Q: The target is a bacterial response regulator, or one domain of it: MKRVLMIDDEKEFCMVVKQNLEMKGDYRVDIATDGKSGIAAALHHKPDLILLDIIMPGMGGFDVLRELKNKRETTSIPVIMLTAVGSEEAKEKALGLYDEDYVVKPVLLSDLDAKIRTVLSRRF

The starting binder is a nanobody: QLQLVESGGGLVQAGGSMRLSCAASGTISNLFMGWHRQAPGKQRELVAKIGSFLIIQDDSVKGRFTISRDNTKNTVYLQMNSLKVEDTAVYYCAAEDLSPGGNTYWGQGTQVTVSS

How does it sit on the target?

A: With each chain numbered sequentially, the binder's CDR2 loop lies along target residues 105–109, where binder F53 and I55 make backbone hydrogen bonds. Binder F32 in CDR1, L54 in CDR2 and L98 in CDR3 meet a target helix carrying E12, F13, V16 and V17. All structures and outcomes here are computed, and none is confirmed by experiment.

Q: In the first trial, how does G51A+L98N affect recognition of the target?

A: Predicted recognition improves greatly, and this becomes the parent sequence, on which further changes build. Binder residue 51 trades a faint contact with target P106 for one with V16, while residue 98 leaves target E12 and F13 to graze V16 and Q19. The binder shifts, bringing its S52 against target F13, its I56 against target L109, and its K62 into a salt bridge with target D111. That repositioning may explain the gain, though neither change can be credited alone.

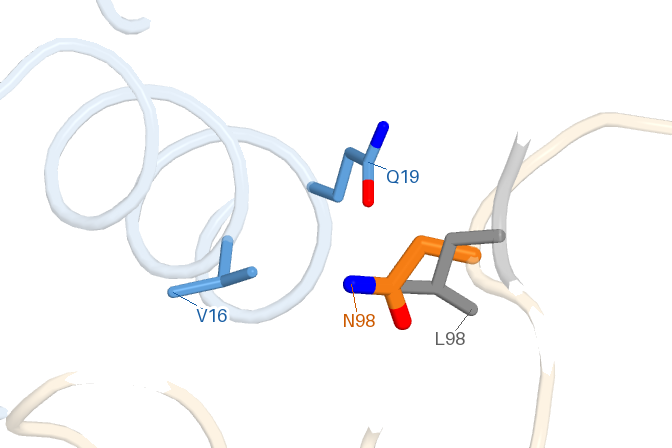
L98N near target V16 and Q19, with the old binder laid onto the new pose, the old side chain gray, the new one orange and target residues blue. Only one of the repeated predictions is pictured each time, with dashes for its possible hydrogen bonds; the text counts only contacts that most of the models share.

Q: Tell me whether D97S+N98L affects binding.

A: It doesn't appear to in the prediction, so the parent sequence stays. Binder residue 97 has no lasting contact either way. Leucine at 98 rests against target E12 and V16, replacing asparagine's light touches without evident benefit.

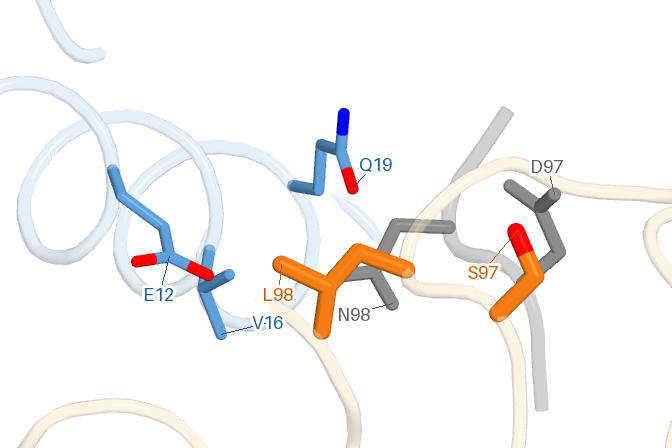
D97S+N98L with target E12, V16 and Q19.

Q: Would you expect F32Y+F53Y to destabilise the complex?

A: No, the complex is predicted to be stabilised, and both changes are kept. Each adds a hydroxyl to a ring. Binder residue 32 goes from touching target V16 to hydrogen bonding with Q19, while residue 53 still lies against target E10, F13 and K105. The new bond is a plausible cause, but it isn't isolated.

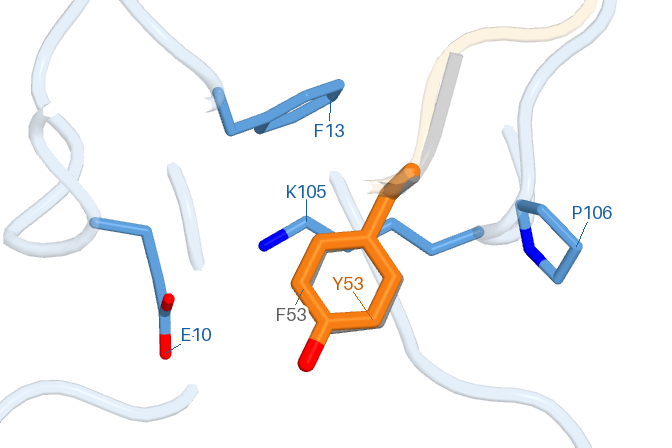
F53Y beside target E10, F13, K105 and P106.

Q: What does Y53G+Q57E do to recognition?

A: Predicted recognition suffers, so the pair is dropped. Binder G53 keeps the backbone bond to target V107 but loses the ring's contacts, and binder E57 still meets target L108. Binder K62 trades its salt bridge for contact with target S110, while binder N98 gains a hydrogen bond to target E12. Glycine's flexibility or the new negative charge could be responsible.

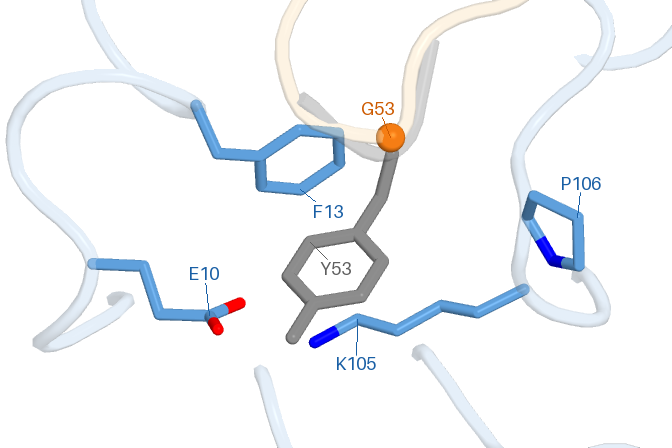
Y53G beside target E10, F13, K105 and P106.

Q: Does Y32T+L54I affect binding?

A: It seems to: modelled binding weakens sharply. The short threonine loses the hydrogen bond to target Q19. Isoleucine keeps target V16 and V17 and gains F13, but gives up N20 and L109, so it may bridge the two target patches less well. Neither is kept.

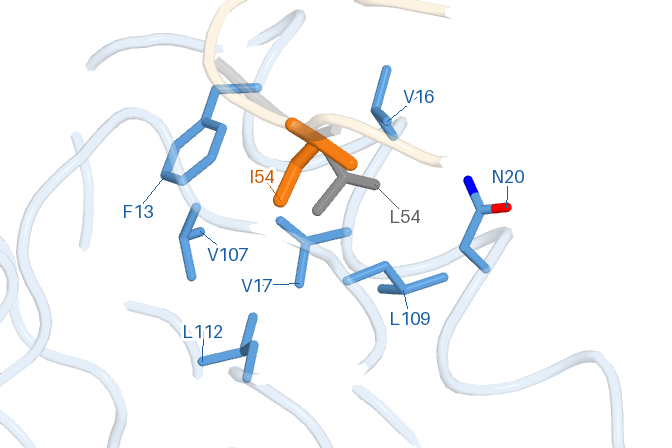
L54I among target F13, V16, V17, N20 and L109.

Q: Would Y53R+Q57M destabilise the complex?

A: Yes, severe destabilisation is predicted, and the parent sequence stands. Binder Y53 normally lies against target E10, F13 and K105, and binder Q57 against target L108. The variant cannot be placed reliably, so there are no new contacts to explain the loss.

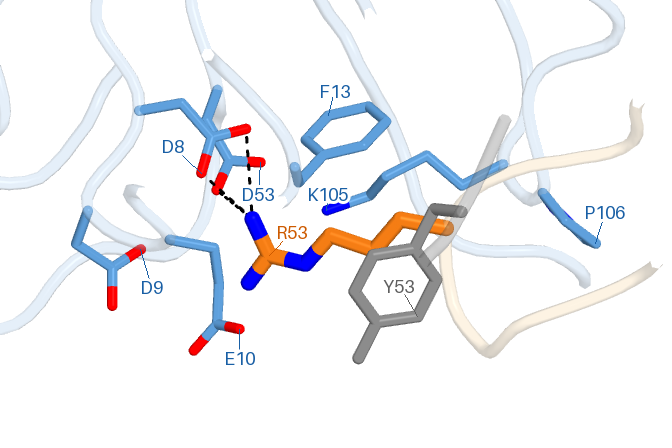
Y53R with target E10, F13, K105 and P106.

Q: How does recognition respond to Y53F+Q57F?

A: It is predicted to suffer badly, and both are discarded. Again the binder finds no dependable position. Phenylalanine at 53 is compatible with earlier designs, so suspicion falls on replacing the glutamine beside target L108.

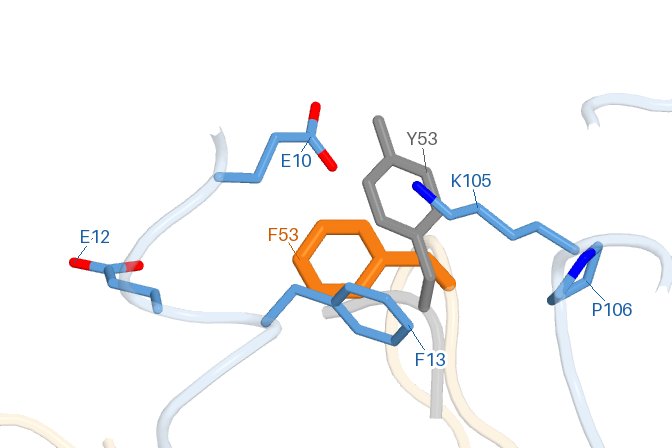
Y53F with target E10, E12, F13, K105 and P106.

Q: Tell me whether L54F+I55W alters binding.

A: Predicted binding weakens greatly, so neither carries forward. Binder F54 gains target F13 but loses V17 and N20, while binder W55 keeps its backbone bonds to target V107 and L109. Binder Y53 gains a hydrogen bond to target E10, but the K62 salt bridge and binder S52's contact with target F13 disappear. The larger rings may push the loop out of its fit.

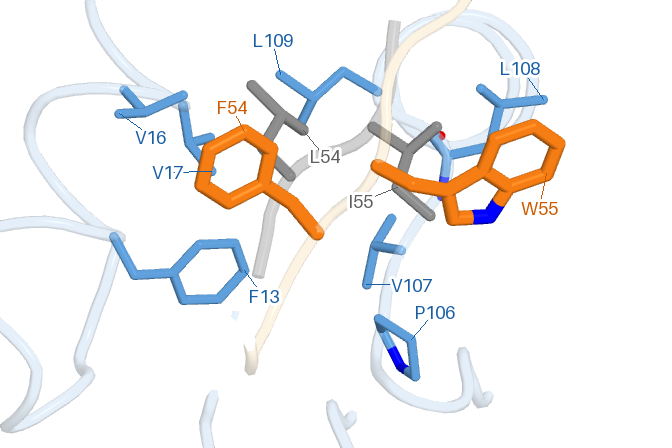
L54F+I55W between target F13, V16, V17 and residues 106–109.

Q: Would you expect N30G to make the complex less stable?

A: No, it is predicted to be more stable, and G30 joins the parent sequence. Asparagine only brushes target E12, whereas glycine makes a backbone hydrogen bond to it. Binder Y53 also reaches target P106. Glycine's freedom probably lets CDR1 turn its backbone toward the helix.

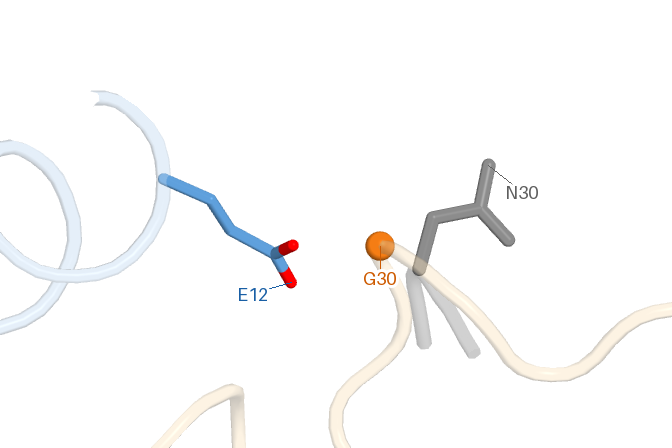
N30G beside target E12.

Q: What is the effect of Y53S on recognition?

A: Modelled recognition looks essentially the same, and tyrosine stays. Serine loses target E10, K105 and P106 but retains F13 and the backbone bond to V107. This suggests the ring is dispensable despite its broad contact.

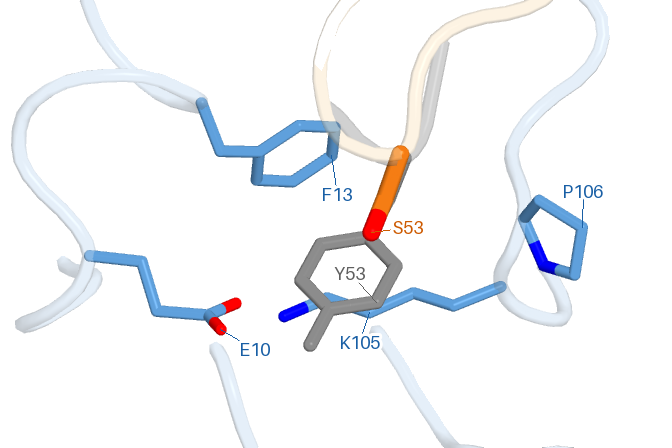
Y53S beside target E10, F13, K105 and P106.

Q: Does Q57F alone affect binding?

A: It seems to: computed binding weakens drastically, so glutamine stays. Binder Q57 sits against target L108, but the variant has no trustworthy placement. A ring beside leucine sounds favourable, yet it may be too bulky here. This change could also account for the Y53F+Q57F result.

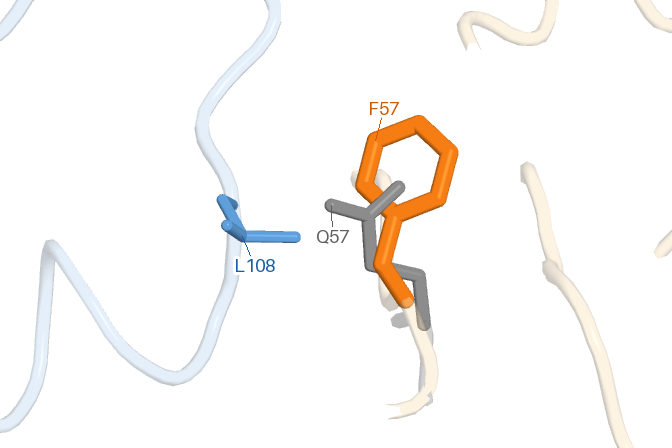
Q57F near target L108, with the variant laid onto the earlier design's pose.

Q: Should M33V+N103P destabilise the complex?

A: No, stabilisation is predicted, and both enter the parent sequence. Neither position steadily touches the target, before or after. Elsewhere, binder L54 gains target F13, binder N98 forms a backbone hydrogen bond to target Q19, and binder A51 leaves target V16. The effect is presumably indirect, perhaps through loop shape.

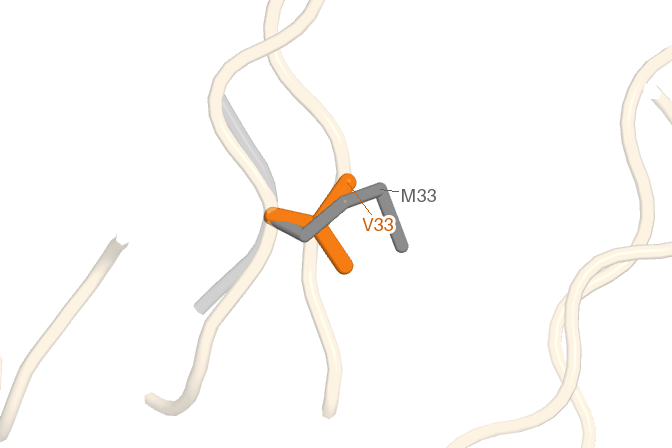
M33V, with no target residue near enough to draw.

Q: How does L31F+Y32K affect recognition?

A: Predicted recognition suffers heavily, and the pair is rejected. Binder residue 31 loses its faint touch on target E12, and lysine keeps neither tyrosine's contact with target V16 nor its hydrogen bonds to Q19 and N20. The backbone bonds from binder G30 and N98 also go, suggesting a looser hold along the helix.

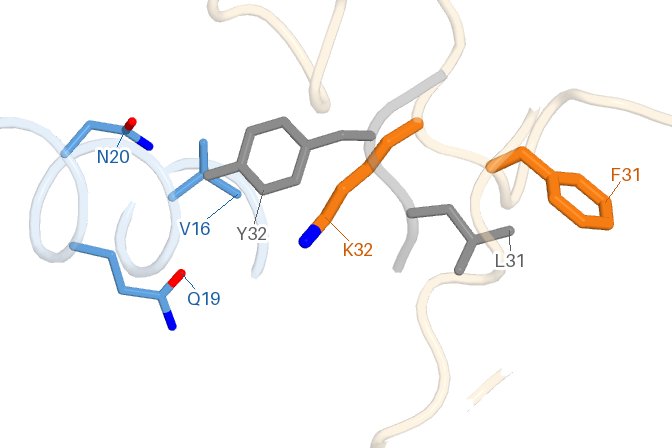
L31F+Y32K with target V16, Q19 and N20.

Q: Tell me whether N98L by itself affects binding.

A: It isn't predicted to, so asparagine remains. Leucine adds contact with target E12, M15 and V16 and preserves the backbone bond to Q19. As in the earlier trial with this change, more contact brings no clear gain.

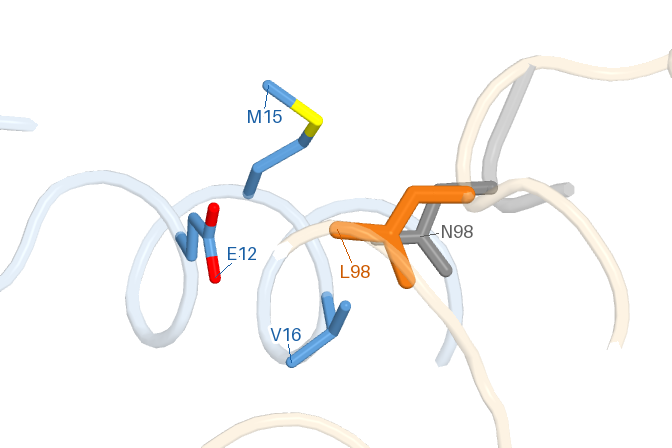
N98L beside target E12, M15 and V16.

Q: Would you expect Y53F+I55L to destabilise the complex?

A: Yes, it is likely destabilised, according to the prediction, and neither is kept. Binder F53 retains all of tyrosine's contacts. Binder L55 keeps its backbone bonds and still meets target P106 and L108, now touching V107 too. These contacts don't explain the decline.

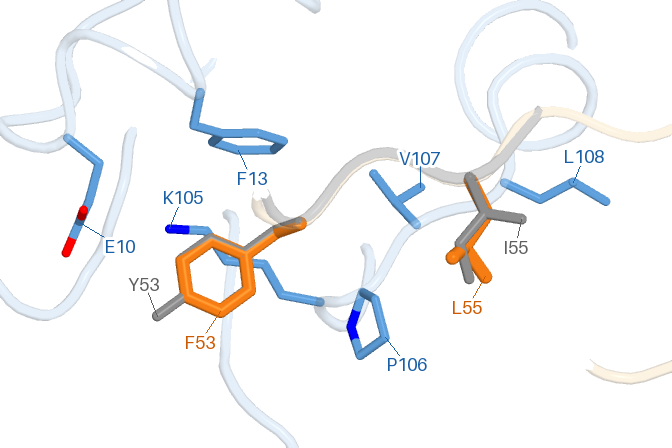
Y53F+I55L with target E10, F13 and residues 105–108.

Q: What happens to recognition with S52Y+I56Y?

A: It is predicted to fall steeply, so the parent sequence holds. Binder Y52 adds target V16 to serine's E12 and F13, and binder Y56 still meets target L109. Despite some gains elsewhere, the hydrogen bonds from binder G30 to target E12 and binder Y32 to target Q19 are lost. The added bulk may displace CDR1.

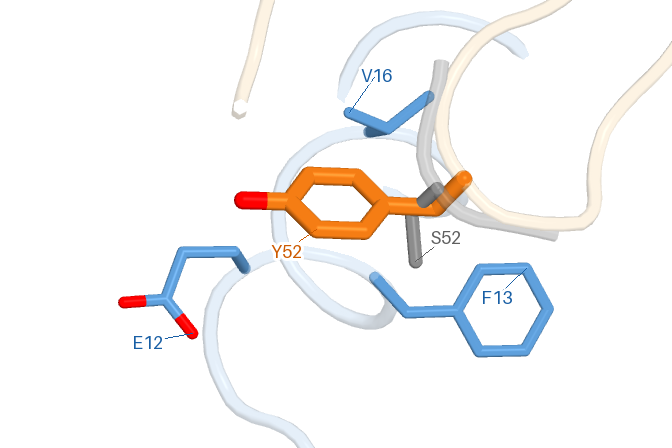
S52Y beside target E12, F13 and V16.

Q: Does Y53A+D97S affect binding?

A: Predicted binding is about the same, and the changes are left behind. Alanine loses target E10 and P106 but keeps F13, K105 and the backbone bond to V107. Binder residue 97 still makes no steady contact. Again, a small side chain seems sufficient at 53.

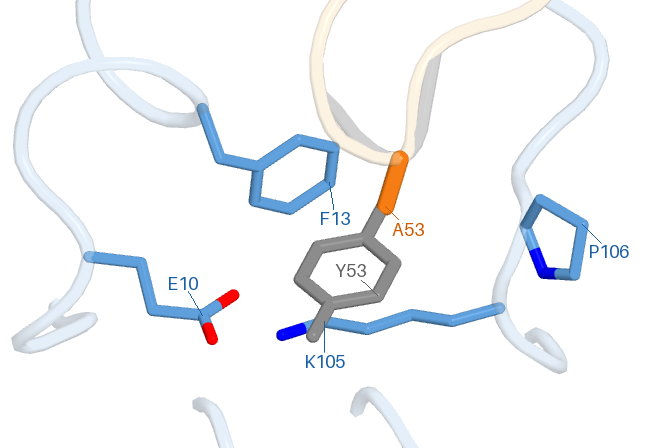
Y53A beside target E10, F13, K105 and P106.

Q: Which design is best overall?

A: The one carrying N30G+F32Y+M33V+G51A+F53Y+L98N+N103P, which has a confidently modelled interface and is predicted to bind far better than the start: QLQLVESGGGLVQAGGSMRLSCAASGTISGLYVGWHRQAPGKQRELVAKIASYLIIQDDSVKGRFTISRDNTKNTVYLQMNSLKVEDTAVYYCAAEDNSPGGPTYWGQGTQVTVSS

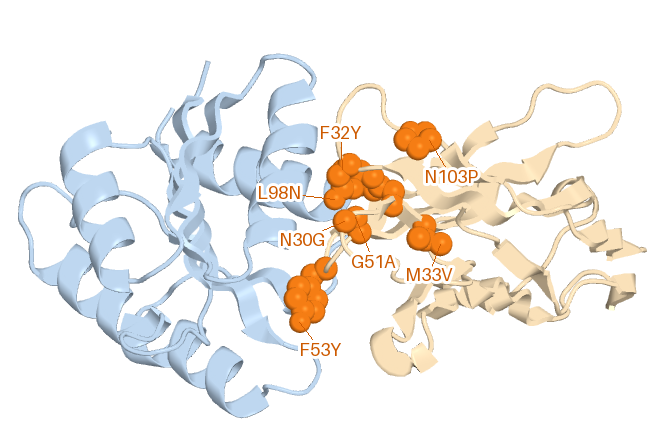
The final complex, with the target pale blue, the binder pale orange and side chains that differ from the start as orange spheres.

Q: What does this target want from a binder?

A: The predictions favour a CDR2 whose backbone, at 53 and 55, pairs with target V107 and L109. Around that pairing they favour small binder residues at 51 and 52, aliphatic L54, I55 and I56, glutamine at 57 against target L108, and lysine at 62 opposite target D111. Along the helix, they favour glycine at 30 bonding to target E12 and tyrosine at 32 reaching target Q19 and N20, with binder V33 and P103 as possible indirect support.

Binder position 53 tolerates serine or alanine as well as tyrosine, and 98 takes asparagine or leucine. The predictions argue against phenylalanine at 57. They also disfavour large rings at 52 and 54–56, glycine or arginine at 53, and threonine or lysine at 32, though those warnings rest on paired changes.